Substitutions in a nanobody designed against a bacterial collagen repeat protein

The target was a collagen triple helix repeat protein from Eubacteriales, or possibly one domain of it: MKCSDYCTQQTGCPGQQPCRRGPRGRNGRPGPPGPQGEPGPAGPQGPAGEQGPAGGTDDFLSAYATPPQTGADGTDLIFDRNGAVSGNAISHAANSPDVVLQEPGTYYVSFQASVSPGTGASVPASIRLYLTENGSEVAGASAVHTFTAQGTTAVLPFSQIVQVTDAPATLNVAAQGGSFVYGETNLSVVKIR

The starting binder was a nanobody (VHH) of 119 residues: QVKLEESGGGLVQAGRSLRLSCAASEHLSRYLAMGWFRQAPGKERESVAVIDSDDGSTSYADSVKGRFTISRDNAKKTLYLQMNSLKPEDTAVYYCAAEDRRTIEFDSWGQGTQVTVSS

Backbone model:
Amino acid sequence: MKCSDYCTQQTGCPGQQPCRRGPRGRNGRPGPPGPQGEPGPAGPQGPAGEQGPAGGTDDFLSAYATPPQTGADGTDLIFDRNGAVSGNAISHAANSPDVVLQEPGTYYVSFQASVSPGTGASVPASIRLYLTENGSEVAGASAVHTFTAQGTTAVLPFSQIVQVTDAPATLNVAAQGGSFVYGETNLSVVKIR
Amino acid sequence: QVKLEESGGGLVQAGRSLRLSCAASEHLSRYLAMGWFRQAPGKERESVAVIDSDDGSTSYADSVKGRFTISRDNAKKTLYLQMNSLKPEDTAVYYCAAEDRRTIEFDSWGQGTQVTVSS
């Protein structure tokens, strides 16, 4: 039985950067001892609050690769092209391992690849693929398989919800274990909000 | 913490058979794979047989292919090694081990059981 559907949801990005603004602009006047000076005029009415962002899935990207490629322990998978793309919140350059989330938000991530032991690799060999965000593993977003014979193939899939608080954030699919060949590879990302 | 406990070792004449057992404290499906390893005096530990927990596929060292069979009983949480046509070069301490799904390493080991094959 292949590993599938055991991914657990995990909370998104660690750590928040503090945001600091410069000193506030002046409004109003110092306290008024003495008979001089009327109270300052009321400050202008503030602008109406901004309308909340629309919900929806206007931002998406599919990064994929069809030809077989080699992979090894400690390397990231490469996606040679894009399929469907909408919006600017998610970017990927051709032949890059990097899918970059350009905006804070909540994203759905789905992945699969067909994997075989590398030519000449010893069996049994275990191969694990897992999602990283800025180099840190995203819990529950992994798939693993032990190959007991050369020339066999397994599909390694996972999916996860990723929350991004500090953009940009780079997603990669990293590899652990013996050498392998991968193809029919897809990483699809949709911004939920 | 998983516990693995081997049994069934002993002294046996060449050409005879033994069956090793490994009792696990957890369901075997929790591991990525389980296996039997052995270490002869003065030699490094080597893989003998491995069984994948998900699909039951097996792999054997060349030196034991056709003679040894790895199997399991999930209801009893037990891994087996049937060793037929034993040879003096099979003399070793035999270990049961389980491979962690996250580290993908065999990092749970039993204490070992001695198998001695006399010529």
């Amino acid at each position: 039985m292949k590993c599938s559907d055991y991914c657990t949801q995990q909370t998104g990005c660690p750590g928040q950067q503090p945001c600091r603004r410069g000193p506030r602009g002046r409004n109003g006047r110092p306290g008024p001892p003495g008979p001089q000076g009327e109270p300052g005029p009321a400050g202008p009415q503030g602008p109406a609050g901004e309308q909340g962002p629309a919900g929806g899935t206007d931002d998406f990207l599919s990064a994929y690769a069809t030809p077989p490629q080699t992979g090894a322990d400690g390397t990231d998978l490469i996606f040679d092209r894009n399929g469907a793309v909408s919006g600017n919140a998610i970017s990927h350059a051709a032949n890059s391992p990097d899918v970059v989330l350009q905006e804070p938000g909540t994203y759905y991530v789905s992945f699969q690849a067909s994997v075989s032991p590398g030519t000449g690799a010893s069996v049994p060999a275990s191969i694990r693929l897992y999602l990283t965000e800025n180099g840190s593993e995203v819990a529950g977003a992994s798939a693993v398989h032990t190959f007991t014979a050369q020339g066999t193939t397994a599909v390694l899939p996972f999916s996860q919800i990723v929350q991004v608080t500090d953009a940009p954030a780079t997603l990669n699919v990293a590899a652990q274990g013996g050498s392998f060949v991968y193809g029919e590879t897809n990483l699809s990302v949709v911004k939920i909000r | 913490q998983v516990k693995l406990e081997e049994s069934g070792g002993g002294l046996v004449q060449a050409g005879r058979s033994l069956r090793l057992s490994c009792a696990a404290s957890e369901h075997l499906s929790r591991y990525l794979a389980m296996g039997w390893f052995r270490q002869a005096p003065g030699k490094e530990r080597e893989s003998v047989a491995v069984i994948d927990s998900d699909d039951g596929s097996t792999s054997y060292a060349d030196s034991v292919k056709g003679r040894f069979t790895i199997s399991r009983d999930n209801a009893k949480k037990t891994l087996y090694l049937q060793m037929n046509s034993l040879k003096p070069e099979d003399t070793a301490v035999y270990y049961c081990a389980a491979e962690d799904r996250r580290t993908i390493e065999f990092d749970s080991w039993g204490q070992g059981t001695q198998v001695t094959v006399s010529s």

The site considered here comprised the target's strand residues Ser126, Arg128, Val144, His145, Thr146 and Gln176, with Val123, Pro124, Glu137, Thr148 and Gly177 in loops. Both chains are numbered sequentially, without an antibody numbering scheme. Every structure and every change in binding came from computation, not experiment. Each mutant was compared with the parent sequence, meaning the best design up to that point. The starting nanobody could not be placed on the target with confidence.

The first mutant, D54L/E99Q, removed acidic groups from the binder's CDR2 and CDR3, where no contacts could yet be assigned. Predicted binding was reduced. The mutant also lacked a reliable pose, so the structures offered no explanation.

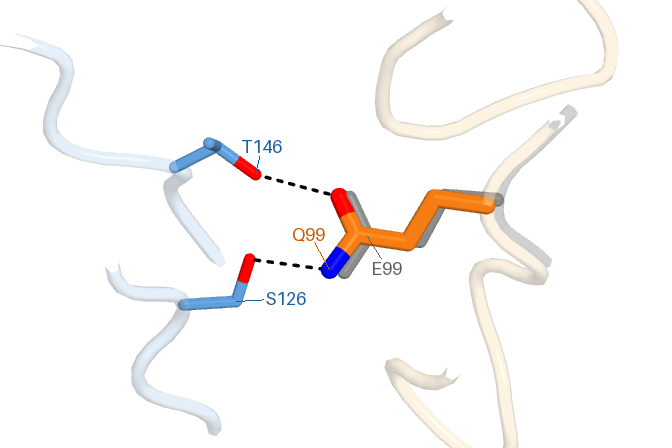
E99Q near target Ser126 and Thr146, with the old side chain in gray, the new one in orange and target residues in blue. Only one of the repeated predictions is pictured each time, with dashes for its possible hydrogen bonds; the text goes by what most predictions agree on, which may be fewer bonds.

V50F/S59Y put aromatic rings in place of two small CDR2 side chains, neither with a known partner. Computed binding went down. The added bulk produced no well-defined complex, and the starting design remained the parent.

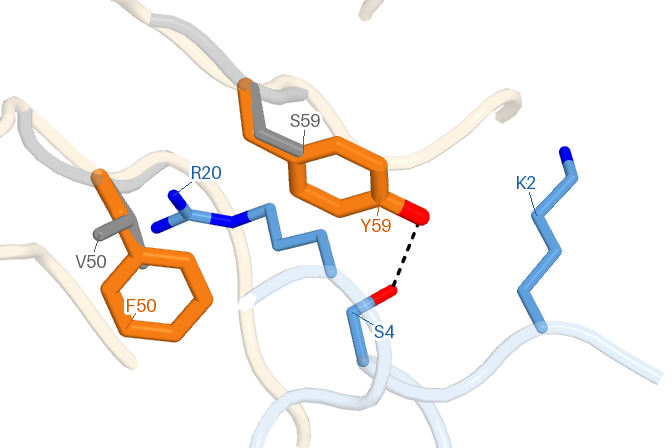
V50F/S59Y with target Lys2, Ser4 and Arg20, the parent superimposed on the mutant's pose.

D52N/D55Q exchanged two CDR2 aspartates, also without assigned contacts, for neutral amides. This was predicted to strengthen binding greatly, and the mutant became the parent. A credible pose emerged, in which binder Asn52 packed against target Thr146 and hydrogen-bonded to its backbone, while Gln55 grazed target His145. An amide can donate a hydrogen bond where a charged carboxylate cannot, which may have suited position 52, although the substitutions were not tested separately.

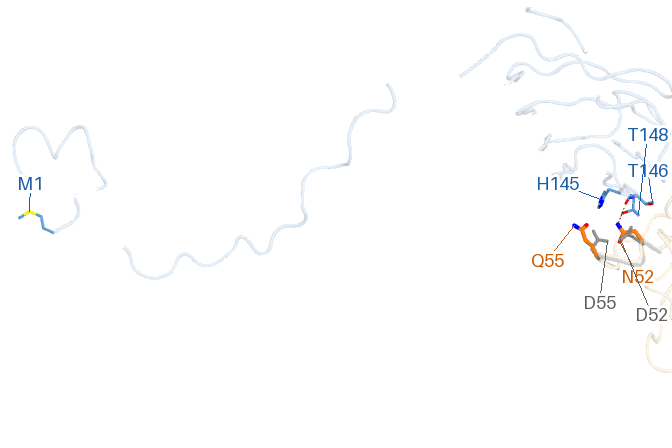
D52N/D55Q with target Met1, His145, Thr146 and Thr148.

R102T/T103S altered CDR3. Binder Arg102 had formed a salt bridge with target Glu137 while lying near the like charge of target Arg128, and the backbone of Thr103 had hydrogen-bonded to target Gln176. Computed binding fell sharply, and the pose became uncertain. Serine can offer the same backbone bond as threonine, so the missing salt bridge was the more obvious suspect.

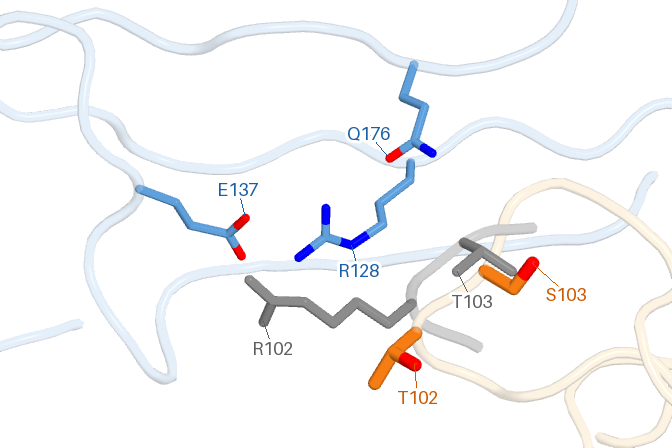
R102T/T103S superimposed on the parent's pose, with target Arg128, Glu137 and Gln176.

In L32K/R101Y, lysine replaced a CDR1 leucine that had rested on target Val144, His145 and Thr146, and tyrosine replaced a CDR3 arginine at the fringe of target Arg128 and Val144. Predicted binding was greatly reduced, with no dependable pose. Burying a charge against Val144 may have been costly, but the ring at 101 could also have contributed.

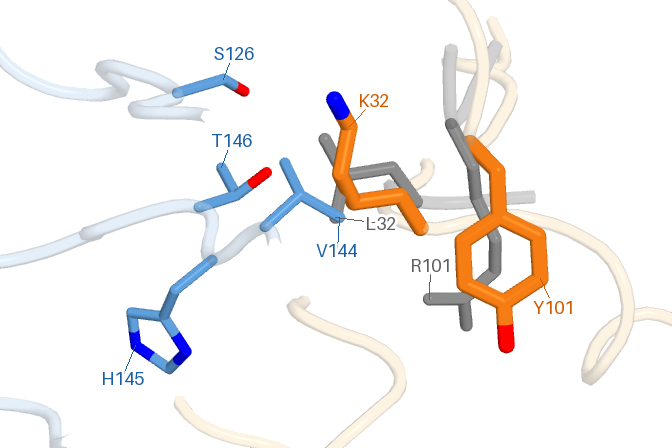
L32K/R101Y with target Ser126, Val144, His145 and Thr146.

L32F/A33Y made that same leucine aromatic, along with the neighboring Ala33, which had packed against target Thr146. The pair was predicted to weaken binding severely, and the binder no longer had a defined position. There was probably too little room for two rings against this strand.

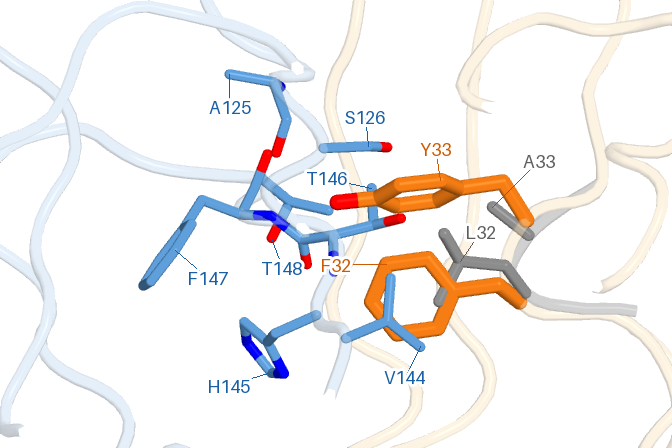
L32F/A33Y overlaid on the parent's pose, with target Ala125, Ser126 and Val144 through Thr148.

Y31F/R102L removed the hydroxyl from CDR1 Tyr31, which had no persistent target contact, and replaced the arginine that paired with target Glu137. Computed binding went down. Phe31 likewise found no partner, and Leu102 only brushed target Arg128 and Gln176. Relief from repulsion by Arg128 apparently did not repay the loss of the salt bridge.

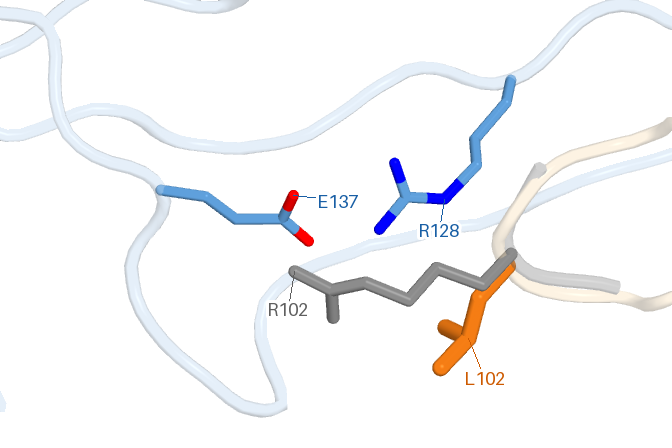
R102L with target Arg128 and Glu137.

L32Y/S59T combined another replacement of the leucine lying on target Val144, His145 and Thr146 with an extra methyl group on CDR2 Ser59, which had packed against target Thr148. Predicted binding was much reduced, and no trustworthy pose remained. Every mutant with a longer or bulkier residue at 32 had now fared badly, which suggested crowding there.

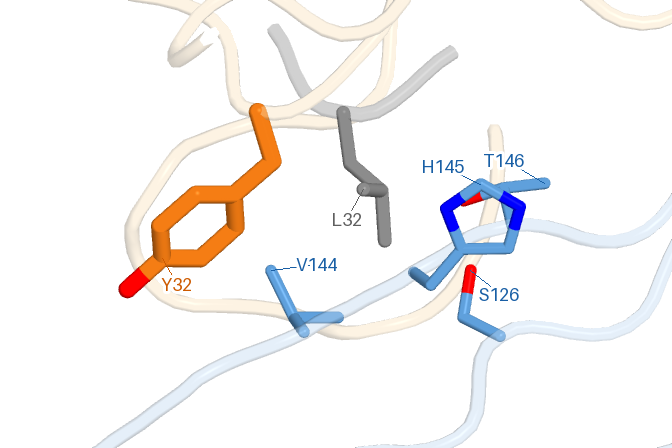
L32Y with target Ser126, Val144, His145 and Thr146.

R101E/I104V reversed the charge of the binder residue skirting target Arg128 and Val144, and shortened CDR3 Ile104, which had lain against target Ser126, Arg128 and Gln176. Computed binding dropped steeply. Without a reliable pose, any effect of the new charge could not be distinguished from that of poorer packing.

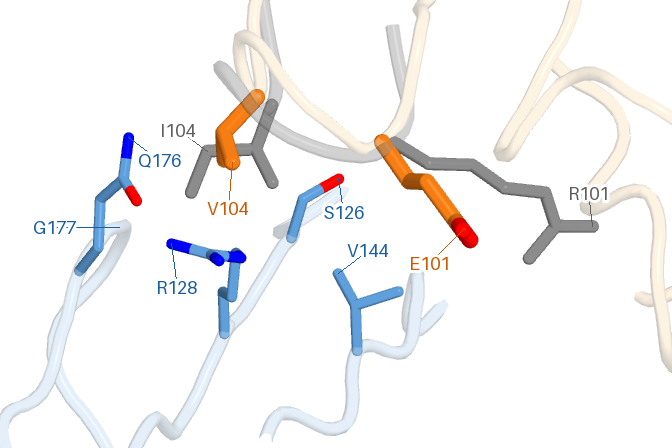
R101E/I104V placed on the parent's pose, with target Ser126, Arg128, Val144, Gln176 and Gly177.

R30D/L32V reversed the charge of CDR1 Arg30, which had no lasting target contact, and shortened the leucine on target Val144, His145 and Thr146. Predicted binding was improved, and both substitutions entered the parent sequence. Asp30 made no stable contact either, while Val32 kept Val144 and His145 but no longer reached Thr146. The pose shifted, and binder Asp54 gained a hydrogen bond to target His145. The smaller hydrophobic residue may have let the binder settle more comfortably, though a contribution from Asp30 could not be excluded.

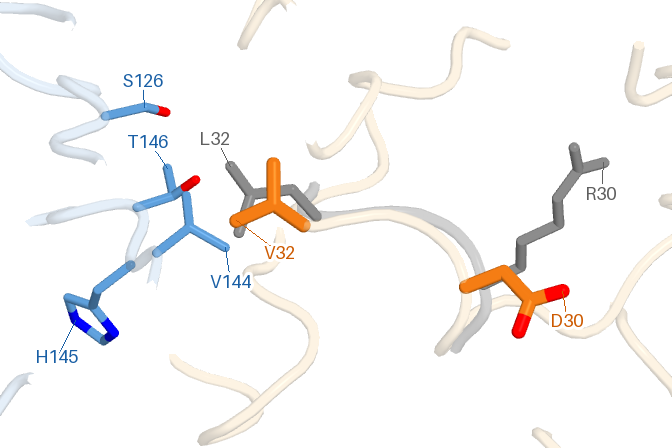
R30D/L32V with target Ser126, Val144, His145 and Thr146.

V32R/N52T replaced both the valine on target Val144 and His145 and the asparagine bonded to the backbone of target Thr146. The combination was predicted to weaken binding markedly, and the complex lost its definition. Arginine was probably too long and polar for position 32, and threonine may have been too short to reproduce the amide's bond.

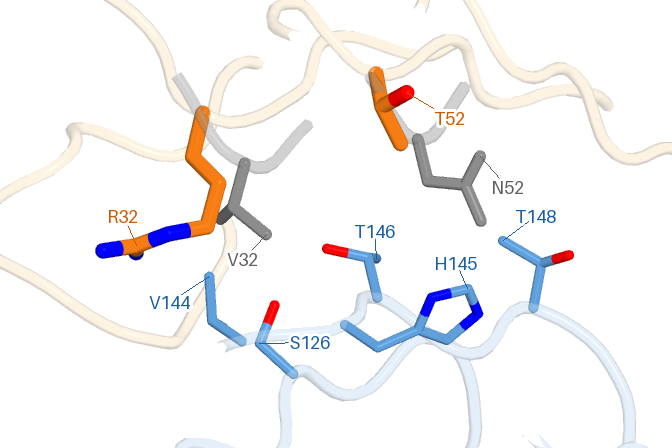
V32R/N52T with target Ser126, Val144, His145, Thr146 and Thr148.

D54L/I104Q removed the carboxylate bonded to target His145 and placed an amide where isoleucine had packed against target Ser126, Arg128 and Gln176. Computed binding went far down, and the mutant could not be positioned reliably. Each substitution mismatched the chemistry of an existing contact, so either might have been responsible.

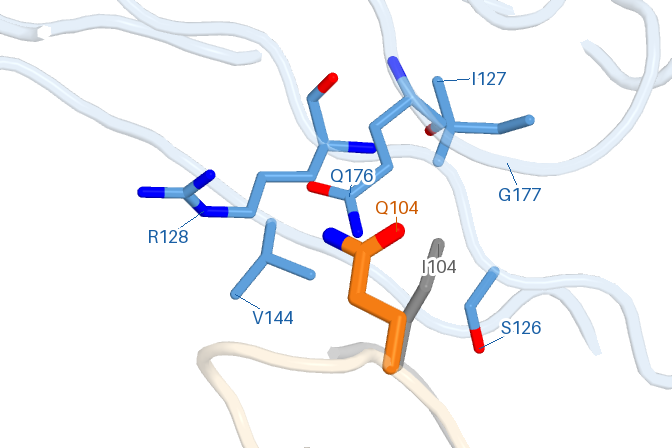
I104Q superimposed on the parent's pose, with target Ser126, Ile127, Arg128, Val144, Gln176 and Gly177.

Q55D/S59T restored the original aspartate where binder Gln55 now packed against target His145, and again added a methyl group to the serine beside target Thr148. Computed binding went up, making this mutant the parent. Asp55 had only slight contact with His145, but Thr59 packed against target Pro124 and Thr148 and hydrogen-bonded to the backbone of the latter. As the pose shifted, binder Ser57 gained a hydrogen bond to Thr148, while Asn52 lost its packing on Thr146 and Asp54 lost its bond to His145. Threonine's methyl and hydroxyl groups plausibly suited this partly nonpolar loop surface. In hindsight, the result pointed to Tyr32 as the difficulty in L32Y/S59T, and to Asn52 as the more useful half of D52N/D55Q.

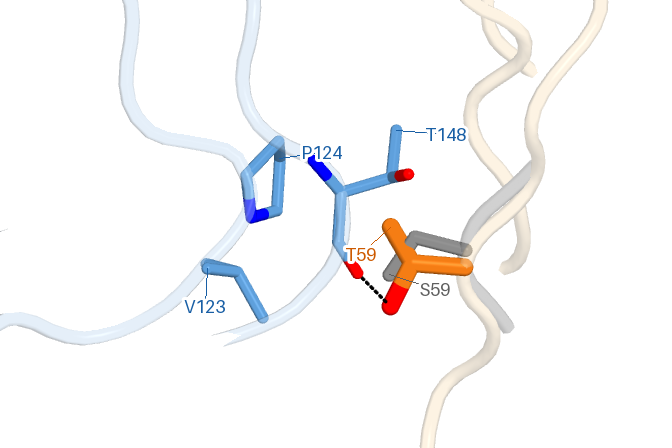
S59T with target Val123, Pro124 and Thr148.

S57T/R101S added a branch to the CDR2 serine that packed against and hydrogen-bonded to target Thr148, and truncated Arg101, which by now lay on target Val144. Predicted binding was sharply reduced, leaving no convincing pose. Serine probably could not cover Val144 as the arginine's long side chain had, and the new methyl at 57 may have crowded Thr148.

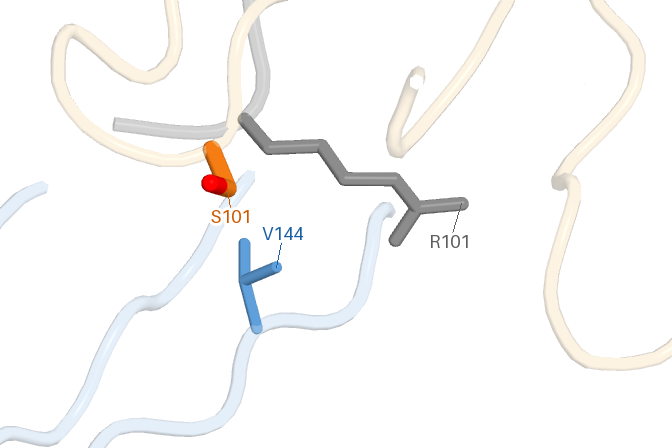
R101S with target Val144.

N52S/I104V shortened the asparagine bonded to the backbone of target Thr146 and the isoleucine on target Ser126, Arg128 and Gln176. These modest substitutions were predicted to weaken binding greatly. Val104 retained the same partners, whereas Ser52 packed against Thr146 without the backbone bond. Binder Glu99 also lost a hydrogen bond to Thr146, although Asp54 regained its bond to His145. Loss of hydrogen bonding around Thr146 was a likely cause, but looser packing by valine may have added to it.

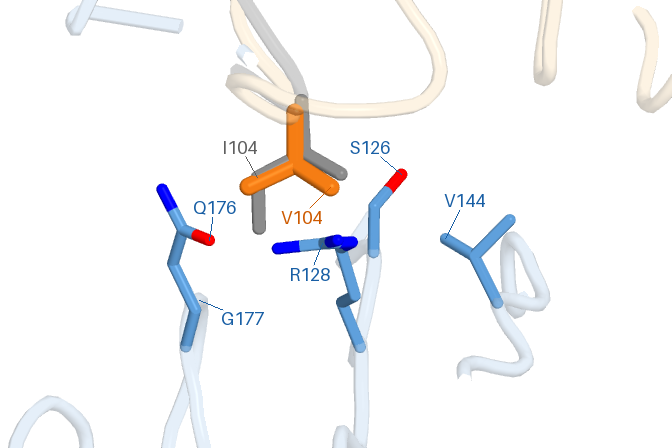
I104V with target Ser126, Arg128, Val144, Gln176 and Gly177.

T58I/R101P changed a CDR2 threonine in marginal contact with target Thr148 and the arginine resting on target Val144. Computed binding fell a long way, and the pose was again uncertain. Proline may have distorted CDR3 as well as removing the arginine's packing, though the effect of Ile58 was not isolated.

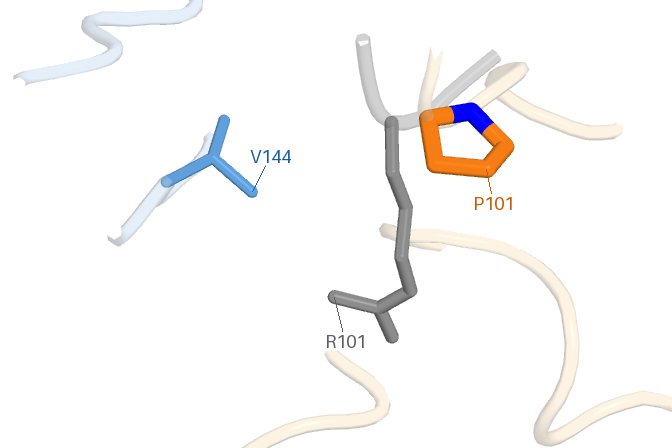
R101P with target Val144.

The best design overall was therefore the Q55D/S59T mutant, which differed from the start by R30D/L32V/D52N/S59T. It had a confidently modelled interface and far better predicted binding than the starting nanobody.

Its sequence was: QVKLEESGGGLVQAGRSLRLSCAASEHLSDYVAMGWFRQAPGKERESVAVINSDDGSTTYADSVKGRFTISRDNAKKTLYLQMNSLKPEDTAVYYCAAEDRRTIEFDSWGQGTQVTVSS

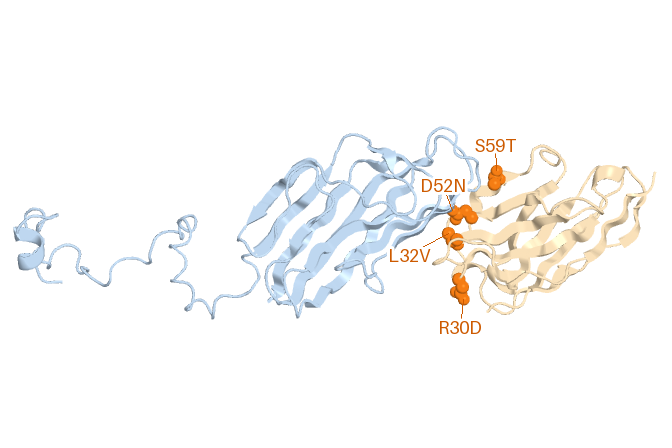
The final complex, with the target in pale blue, the binder in pale orange and side chains that differ from the start as orange spheres.

The predictions favored a binder that met the target's stretch from Val144 to Thr148 with compact side chains and well-placed hydrogen bonds. In CDR1, this meant a small hydrophobic residue at 32, valine on target Val144 and His145, beside Ala33 on target Thr146. In CDR2, it meant an amide at 52 for the Thr146 backbone and small hydroxyl-bearing residues, Ser57 and Thr59, for target Thr148, with Thr59 and Val50 also covering target Pro124.

In CDR3, the favored arrangement kept Glu99 hydrogen-bonded to target Ser126 and Thr146, the long Arg101 on target Val144, and the positive Arg102 paired with target Glu137. The backbone at 102 and 103 bonded to target Gln176, and hydrophobic Ile104 packed against target Ser126, Arg128 and Gln176. The predictions argued against aromatic or long charged residues at 32, shorter residues at 52, and replacement of Arg101, Arg102 or Ile104. Because every mutant carried two substitutions, these preferences were inferences from pairs, and none was confirmed by measurement.